Antibody recognition of a PqqD family protein

A phenylalanine, lying on a strand close to a lysine and an arginine, marked the site addressed on the PqqD family protein from Faecalibacterium prausnitzii. From there the site extended across helices and loops rich in acidic residues. The binder was an antibody Fv, numbered here sequentially along each chain. All structures were computer models, and all effects on binding were predicted from them rather than measured.

Target sequence: MYRLSQDVIVKQRGGIYFGLNMKTGTTYEMNESQFDIVSFFKNDYHSKDELLTYLTSIYDVTSKEIEAEVDFTLNESVSVGLLIEKIAN

Starting design: VH: QVQLVQSGAEVKKPGASVKVSCKASGYISFGQGINWVRQAPGQGLEWMGNILIGKPRTNYNEKFKNRVTMTRDTSTSTVYMELSSLRSEDTAVYYCARPEGTFLVYWGQGTLVTVSS VL: DIVMTQSPDSLAVSLGERATINCKSSQSLYDSYYNKNALTWYQQKPGQPPKLLIYWASTRASGVPDRFSGSGSGTDFTLTISSLQAEDVAVYYCQNVYDRPLTFGGGTKVEIK

The predicted pose of the binder on its target:
């Protein structure tokens, strides 16, 4: 289960996609799919499976084709404080 | 590192169409845009537009008045640029380029398209 | 469209001397979220694709020698080659990466005097 950090806002302008930590001023540069991934978690906790279902609905890809990139993006986003991970009981 | 390999040079008559391919040698993120930039002989660089790998989202430079169509095949990491109703002033080298963010870091070798009678 | 204007169109500089290339944009390229200017510099040698030199107006790309530097902000930007070398003979382009279309300057040809 993942959620966007409450300190982070996500923005896009003219093909530039980024997050901003409002407490630290840290910026997070990203591509469009990374932006879609982190934005999916903006308002609540969601699972990776829910994310994959969403991404395959808006991209011409299968979950199998993108799962490795999604895993990497989720792990990196938690590592840098963009997303918060909560283990389901 | 990832290389972008483009299709070979083409000679076309005015009014014809040309379709240039650009294939990545490795994995490209499904969220990456592939950009097309052209350069007429002895002239500067001109941004034509881009296409996302993962979906048919395109952004075209309005100058091309819907003469340009960009398509993709995500299974082969290949994008295509088709320019129709060719004119002599469309004679140029056509480059594909992959950004890191918005900065065009990886460039194909270029494809010369010659439009002549 | 953001218009990018480079000057001069061509520049002849003696080996070891400083080359200075100017680029102006028709509107500000300052991004308040990044606190940086969305401007890129490229080097292009004959028969080759462009090579990225500088991004965010002043950050050198990997492998670019220290003699290349970018400066400026807002609408006025400069690429400086502090000590010109033979391999620096090329055409240099600035590019707007603030908003689409991602327009280029007209180029500046640098030659050895």
């Amino acid at each position: 289960m993942y959620r966007l950090s409450q300190d982070v806002i996500v923005k896009q302008r003219g093909g530039i996609y980024f997050g901003l930590n409002m407490k630290t001023g840290t910026t997070y540069e990203m591509n469009e799919s990374q932006f879609d991934i982190v934005s999916f978690f903006k308002n609540d906790y969601h699972s990776k499976d829910e994310l994959l279902t969403y991404l395959t609905s808006i991209y011409d890809v299968t979950s199998k084709e993108i799962e490795a990139e999604v895993d990497f993006t989720l792990n990196e986003s938690v590592s840098v404080g963009l997303l918060i991970e909560k283990i389901a009981n | 590192q990832v290389q972008l390999v483009q299709s070979g040079a083409e000679v076309k008559k005015p009014g014809a169409s040309v379709k240039v391919s650009c294939k990545a040698s490795g994995y490209i993120s499904f969220g990456q845009g592939i950009n097309w930039v052209r350069q007429a002989p002895g002239q500067g660089l001109e941004w034509m537009g881009n296409i996302l790998i993962g979906k048919p989202r395109t952004n075209y430079n309005e100058k091309f008045k819907n003469r340009v169509t960009m398509t993709r095949d995500t299974s082969t990491s290949t994008v295509y640029m088709e320019l129709s109703s060719l004119r002599s002033e469309d004679t140029a080298v056509y480059y594909c380029a992959r950004p890191e963010g918005t900065f065009l870091v990886y460039w194909g070798q270029g494809t010369l398209v010659t439009v002549s009678s | 469209d953001i218009v990018m204007t480079q000057s001069p169109d061509s520049l002849a500089v003696s080996l070891g001397e400083r080359a200075t290339i100017n680029c102006k944009s028709s509107q500000s390229l300052y991004d308040s979220y990044y606190n940086k200017n969305a401007l890129t510099w490229y080097q292009q040698k004959p028969g080759q694709p462009p090579k990225l030199l500088i991004y965010w107006a002043s950050t050198r790309a990997s492998g670019v020698p220290d003699r290349f530097s970018g400066s400026g902000s807002g609408t006025d930007f400069t690429l400086t080659i502090s000590s010109l070398q033979a391999e620096d003979v090329a055409v240099y382009y600035c590019q707007n990466v603030y908003d689409r279309p991602l327009t280029f300057g007209g180029g500046t040809k640098v030659e050895i005097k």

Each trial altered the reference, meaning the best design so far. Binder residues are labelled VH or VL, and unlabelled numbered residues belong to the target.

Trial 1 combined VH p.Phe30His with VL p.Asp31Glu and VL p.Tyr33Gln. VH Phe30, in CDR-H1, lay against Ser33, Tyr59, Ile66 and Glu69. In CDR-L1, VL Asp31 formed a salt bridge with Arg13, and VL Tyr33 touched Lys11, Phe18 and Leu20. Predicted affinity came out behind the reference. The variant could not be placed reliably, so the loss of hydrophobic surface was only a possible cause.

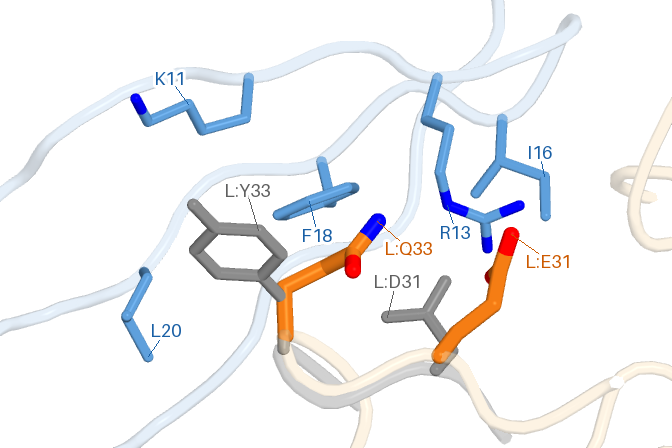
VL p.Tyr33Gln and VL p.Asp31Glu are overlaid on the earlier pose, with old side chains gray, new ones orange, and target residues including Lys11, Arg13 and Phe18 blue. The close-ups each come from a single predicted structure, whose polar contacts are dashed; only those that persist from model to model count as bonds in the text.

Trial 2 introduced VH p.Phe30Lys, VL p.Tyr34Leu and VL p.Tyr98Arg. The phenylalanine faced the helices, VL Tyr34 rested on Phe18, Thr27 and Glu29, and VL Tyr98 held Arg13 through packing and a backbone hydrogen bond. The predicted outcome was a loss of affinity. No dependable complex emerged, although burying a charge beside Tyr59 and Ile66 may have been costly.

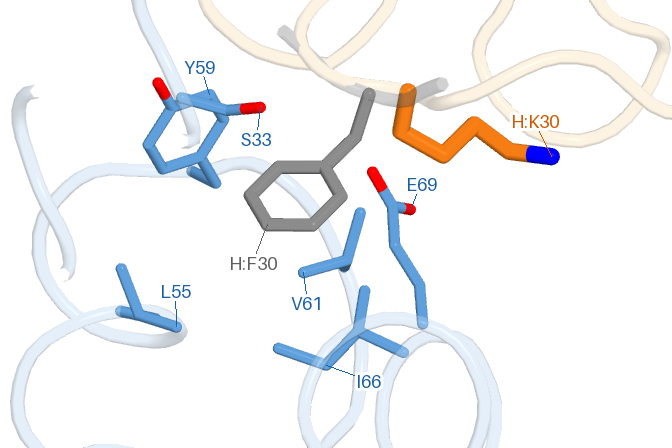
VH p.Phe30Lys is shown with target Ser33, Tyr59, Ile66 and Glu69.

Trial 3 joined VH p.Gly31Tyr, VL p.Asp31Leu and VL p.Tyr34Glu. The glycine backbone had hydrogen-bonded to Ser33, the aspartate had paired with Arg13, and the tyrosine had covered Phe18, Thr27 and Glu29. Together the changes seemed to hurt computed binding severely. The binding geometry was uncertain, leaving crowding at the glycine, a lost salt bridge and repulsion from Glu29 all plausible.

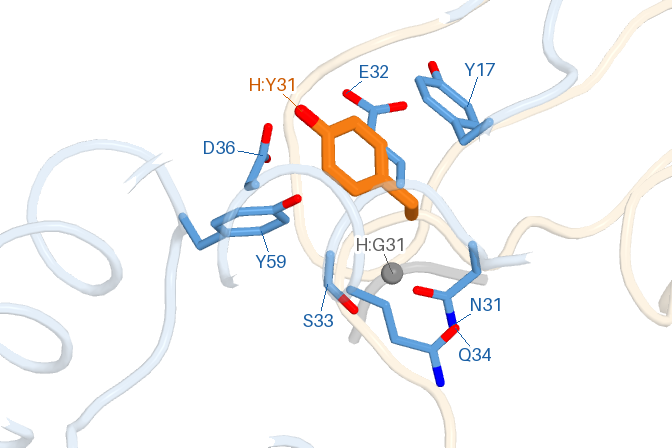
VH p.Gly31Tyr is overlaid on the earlier pose near target Asn31, Glu32 and Ser33.

Trial 4 paired VH p.Ser29Tyr with VL p.Tyr34Glu, replacing a serine hydrogen-bonded to Asn31 and Glu69 and the same tyrosine over Phe18. The predicted verdict was a large impairment, again without a trustworthy pose. A ring may have been too bulky for the serine's place, or the new carboxylate may have repelled Glu29.

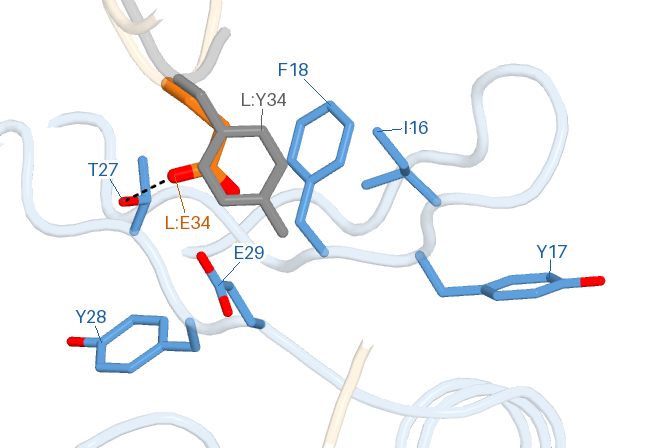
VL p.Tyr34Glu is shown with target Phe18, Thr27 and Glu29.

Trial 5 comprised VH p.Arg57Tyr, VL p.Tyr33Phe and VL p.Tyr34Leu. The arginine, in CDR-H2, had formed a salt bridge with Glu32, and both tyrosines had touched Phe18. Modelled affinity came out about even with the reference. VH Tyr57 only grazed Glu32, but VL Phe33 met Ile9, Lys11 and Phe18, VL Leu34 retained Phe18 and Thr27, and VL Trp56 reached Glu29. The new packing may have offset the lost charge pair.

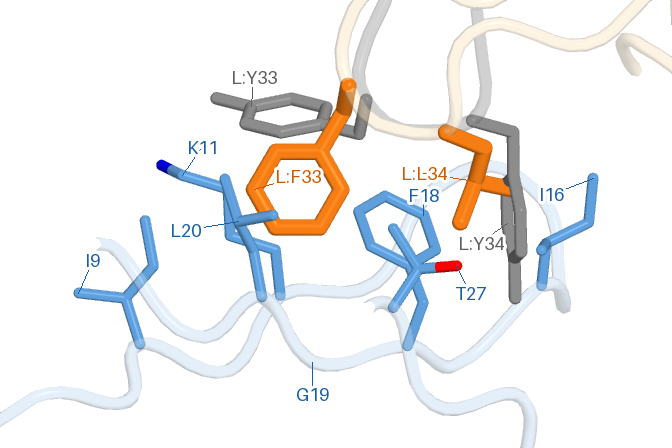
VL p.Tyr33Phe and VL p.Tyr34Leu are shown with target Ile9, Lys11, Phe18 and Thr27.

Trial 6 brought together VH p.Arg57Lys, VL p.Tyr33Asp and VL p.Leu102Tyr. The arginine had paired with Glu32, the tyrosine had touched Lys11, Phe18 and Leu20, and the leucine, in CDR-L3, had no lasting contact. A gain of affinity was predicted, and all three changes entered the reference. VH Lys57 preserved the Glu32 salt bridge, VL Asp33 formed one with Lys11, and VL Tyr102 brushed Gly15. VL Asp31 also settled against Arg13, and VL Trp56 against Ile16. The added charge pair was a likely contributor, though it was not tested alone.

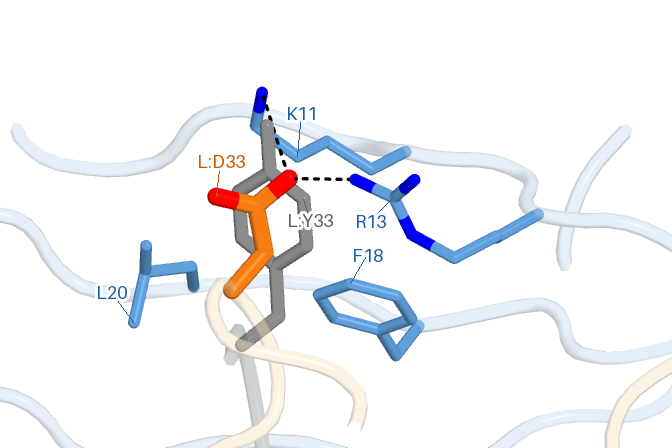
VL p.Tyr33Asp is shown with target Lys11, Arg13, Phe18 and Leu20.

Trial 7 made the single change VH p.Phe30Asp, removing the ring from among Ser33, Tyr59, Ile66 and Glu69. This appeared to harm predicted binding greatly, and the model found no convincing arrangement. Aspartate presumably left the hydrophobic surface uncovered while bringing negative charge close to Glu69.

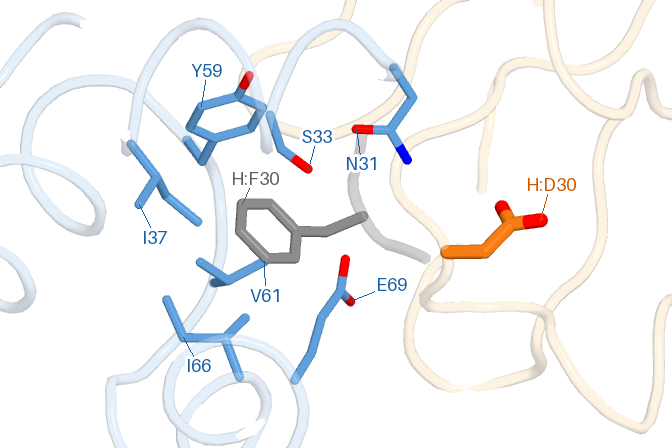
VH p.Phe30Asp is overlaid on the earlier pose near target Tyr59, Ile66 and Glu69.

Trial 8 combined VH p.Tyr27Arg, VH p.Gly31Phe and VH p.Gly101Thr. VH Tyr27 had touched and hydrogen-bonded to Glu69, the VH Gly31 backbone had bonded to Glu32 and Ser33, and VH Gly101, in CDR-H3, had skimmed Glu29. The computed verdict was a severe impairment. No reliable contacts were available, but the parallel with trial 3 suggested little room for a ring at VH position 31.

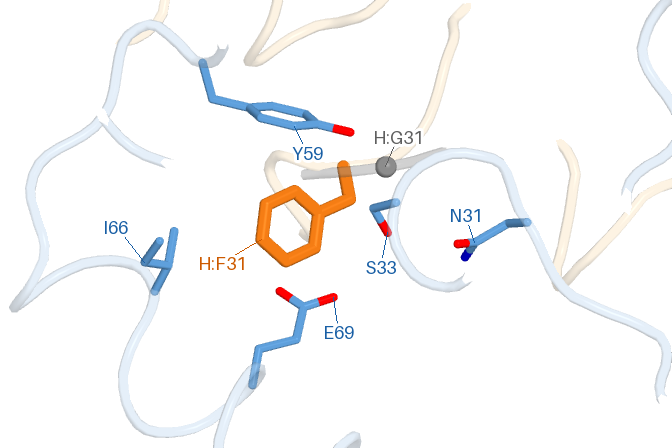
VH p.Gly31Phe is shown with target Asn31, Ser33 and Tyr59.

Trial 9 introduced VH p.Gly54Tyr in CDR-H2, where the glycine made a backbone-to-backbone hydrogen bond with Asp60. Predicted affinity came out ahead, and the variant became the reference. The tyrosine kept that bond and lay against Val61, while VH Phe30 gained contact with Leu55. The extra packing apparently outweighed the loss of hydrogen bonds from VH Ser29 to Asn31 and from VH Gly31 to Ser33.

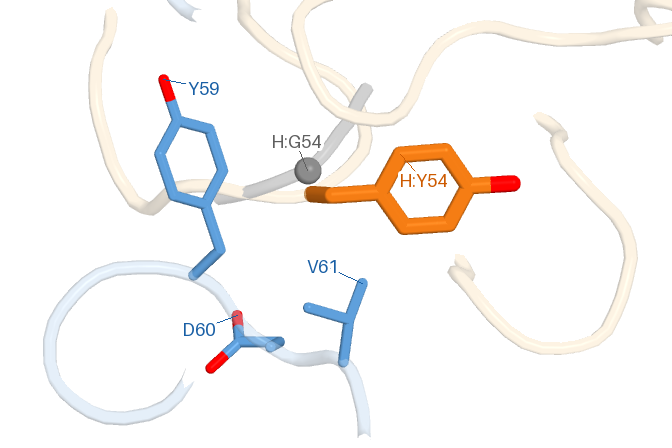
VH p.Gly54Tyr is shown with target Tyr59, Asp60 and Val61.

Trial 10 paired VH p.Tyr27Trp with VH p.Leu52Gln. The tyrosine had hydrogen-bonded to Glu69, and the leucine had lightly touched Glu32. The prediction was essentially no change in affinity, so the reference stood. Tryptophan leaned on Glu69 without the hydrogen bond, whereas glutamine gained one to Glu32. The effects may have cancelled, or both may have been small.

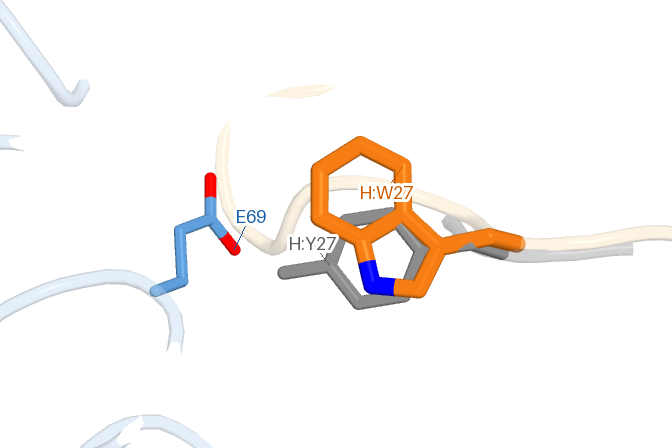
VH p.Tyr27Trp is shown with target Glu69.

Trial 11 tested VH p.Leu52Ser alone, at the same marginal contact with Glu32. It seemed neutral for modelled binding and was not retained. Serine touched Glu32 just as faintly, suggesting that this side chain contributed little.

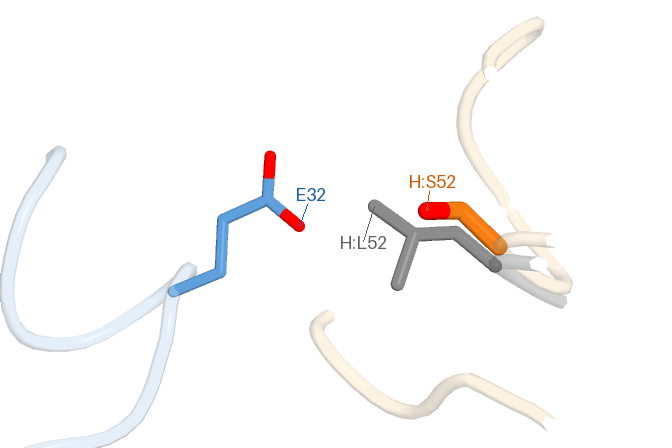
VH p.Leu52Ser is shown with target Glu32.

Trial 12 introduced VH p.Phe30Trp. By then the phenylalanine was surrounded by Ser33, Leu55, Tyr59, Ile66, Glu69 and Val70. The predicted verdict was a large impairment. Tryptophan kept most of those neighbours, hydrogen-bonded to Glu69, and exchanged Val70 for Ile37. Elsewhere, contacts appeared at Ile58 and Gly14, while VL Asp31 lost its packing against Arg13 and VL Trp56 its hydrogen bond to Glu29. These contacts did not explain so large a penalty, though the bigger ring may have strained the fit.

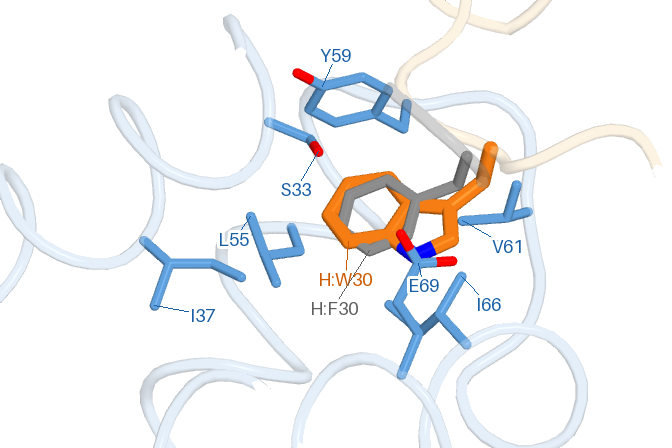
VH p.Phe30Trp is shown with target Ile37, Leu55, Tyr59, Ile66 and Glu69.

Trial 13 combined VH p.Phe30Tyr, in that pocket, with VH p.Tyr54Glu, at the contact with Asp60 and Val61. Computed affinity fell far behind the reference, and the variant's placement was unresolved. Burial of a hydroxyl, or exchange of a ring for an acid beside Asp60, could have been responsible.

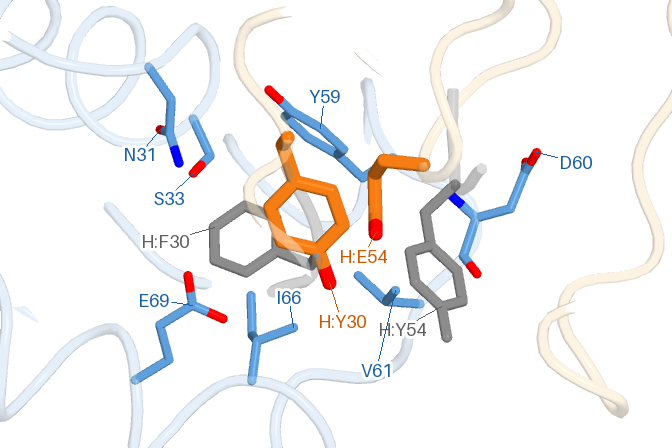
VH p.Phe30Tyr and VH p.Tyr54Glu are overlaid on the earlier pose near target Tyr59, Asp60, Val61 and Ile66.

Trial 14 comprised VH p.Tyr27Leu, VH p.Tyr54Ser and VL p.Ala38Gln. VH Tyr27 had bonded to Glu69, VH Tyr54 had engaged Asp60 and Val61, and the alanine, in CDR-L1, had scarcely reached Ile16. The predicted outcome was a loss of affinity. Leucine made no persistent contact, and serine kept the backbone bond but lost Val61. The glutamine and VL Tyr34 met Ile16, while VL Trp56 lost both that contact and its bond to Glu29. Uncovering Val61 probably contributed, consistent with trial 9.

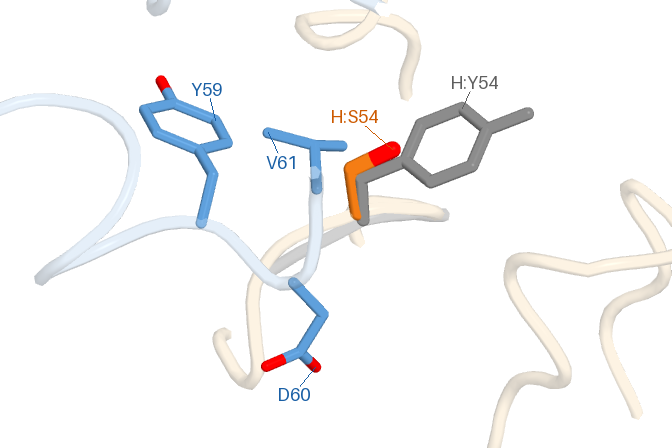
VH p.Tyr54Ser is shown with target Tyr59, Asp60 and Val61.

Trial 15 joined VH p.Tyr27Arg, VH p.Phe30Ile and VH p.Tyr54Asp, replacing the aromatic residues at Glu69, in the pocket and against Val61, respectively. The set seemed to hurt predicted binding badly. The model offered no firm pose, but branched isoleucine may have fitted poorly where a flat ring had lain, and aspartate may have repelled Asp60.

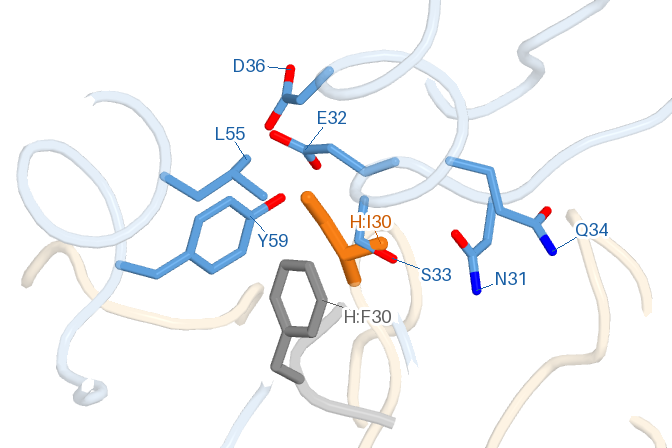
VH p.Phe30Ile is overlaid on the earlier pose near target Ser33, Leu55 and Tyr59.

Trial 16 made the change VL p.Tyr34Gln, where the ring covered Phe18, Thr27 and Glu29. The computed verdict was no appreciable change, and the reference remained. Glutamine retained only Phe18, and VL Asp31 ceased to lie against Arg13. The tyrosine's contacts with Thr27 and Glu29 therefore appeared dispensable.

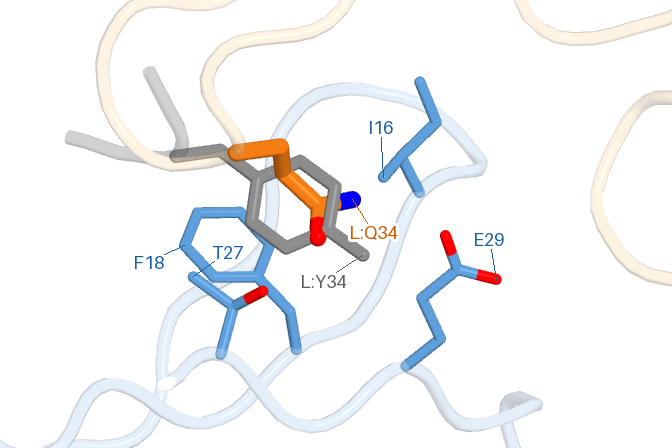
VL p.Tyr34Gln is shown with target Phe18, Thr27 and Glu29.

Trial 17 paired VL p.Tyr34Leu with VL p.Ala38Phe, replacing that same tyrosine and the alanine at the edge of Ile16. Predicted affinity came out ahead, and both changes were kept. Leucine touched Lys11 and Phe18, and phenylalanine lay against Arg13 and Phe18. VL Lys36 and VL Trp56 also reached Phe18 as VL Asp33 left it, and VL Asp31 gained a salt bridge to Lys11 while losing its packing against Arg13. Better enclosure of Phe18 was a plausible reason, although neither change was isolated.

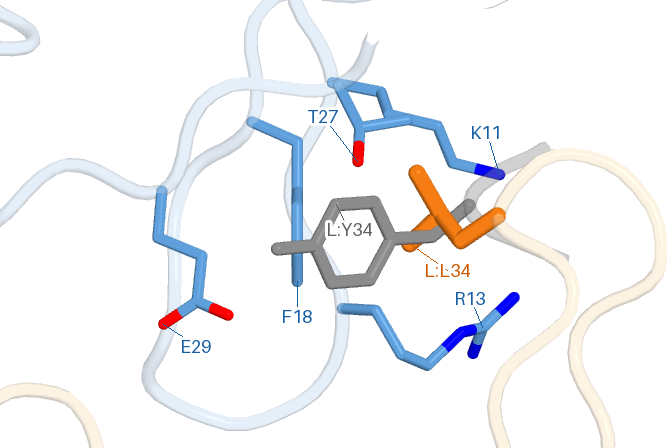
VL p.Tyr34Leu is shown with target Lys11, Arg13 and Phe18.

This variant was the best design overall, carrying VH p.Gly54Tyr, VH p.Arg57Lys, VL p.Tyr33Asp, VL p.Tyr34Leu, VL p.Ala38Phe and VL p.Leu102Tyr. Its predicted binding was far better than that of the starting design, and its interface was modelled with moderate confidence.

Final design: VH: QVQLVQSGAEVKKPGASVKVSCKASGYISFGQGINWVRQAPGQGLEWMGNILIYKPKTNYNEKFKNRVTMTRDTSTSTVYMELSSLRSEDTAVYYCARPEGTFLVYWGQGTLVTVSS VL: DIVMTQSPDSLAVSLGERATINCKSSQSLYDSDLNKNFLTWYQQKPGQPPKLLIYWASTRASGVPDRFSGSGSGTDFTLTISSLQAEDVAVYYCQNVYDRPYTFGGGTKVEIK

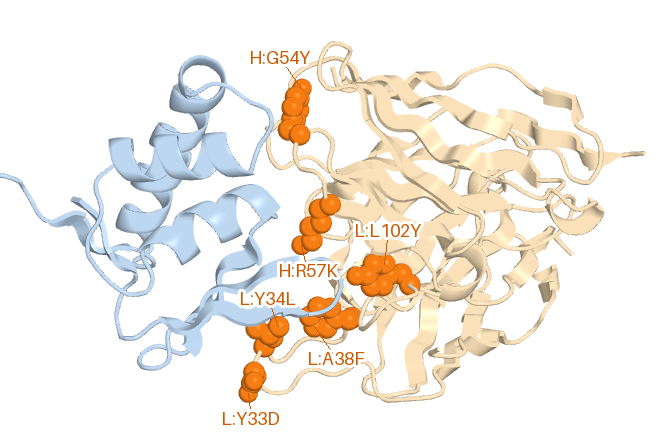
The whole final complex is shown with the target pale blue, the binder pale orange, and side chains that differ from the start as orange spheres.

On the helical side of the target, the predictions favored phenylalanine at VH position 30, seated among Leu55, Tyr59, Ile66 and Val70. Every variant that replaced it fared worse, and aspartate or tryptophan alone carried a large penalty. They also favored tyrosine at VH position 54 against Val61. The best model answered Glu32, Asp36 and Asp60 with the basic residues VH Lys55, VH Lys57 and VH Arg72, while VH position 52 tolerated substitution.

On the strands, the predictions favored a combination of aspartates at VL positions 31 and 33, facing the basic patch of Lys11 and Arg13, with hydrophobic VL Leu34, VL Phe38 and VL Trp56 around Phe18. VL Tyr98 and VL Tyr102 bonded to the backbone of the Gly14–Gly15 loop. On the less direct evidence of combined changes, the predictions argued against bulky rings at VH positions 29 and 31, and against acids at VH position 54 or VL position 34, where the target's own carboxylates lay nearby.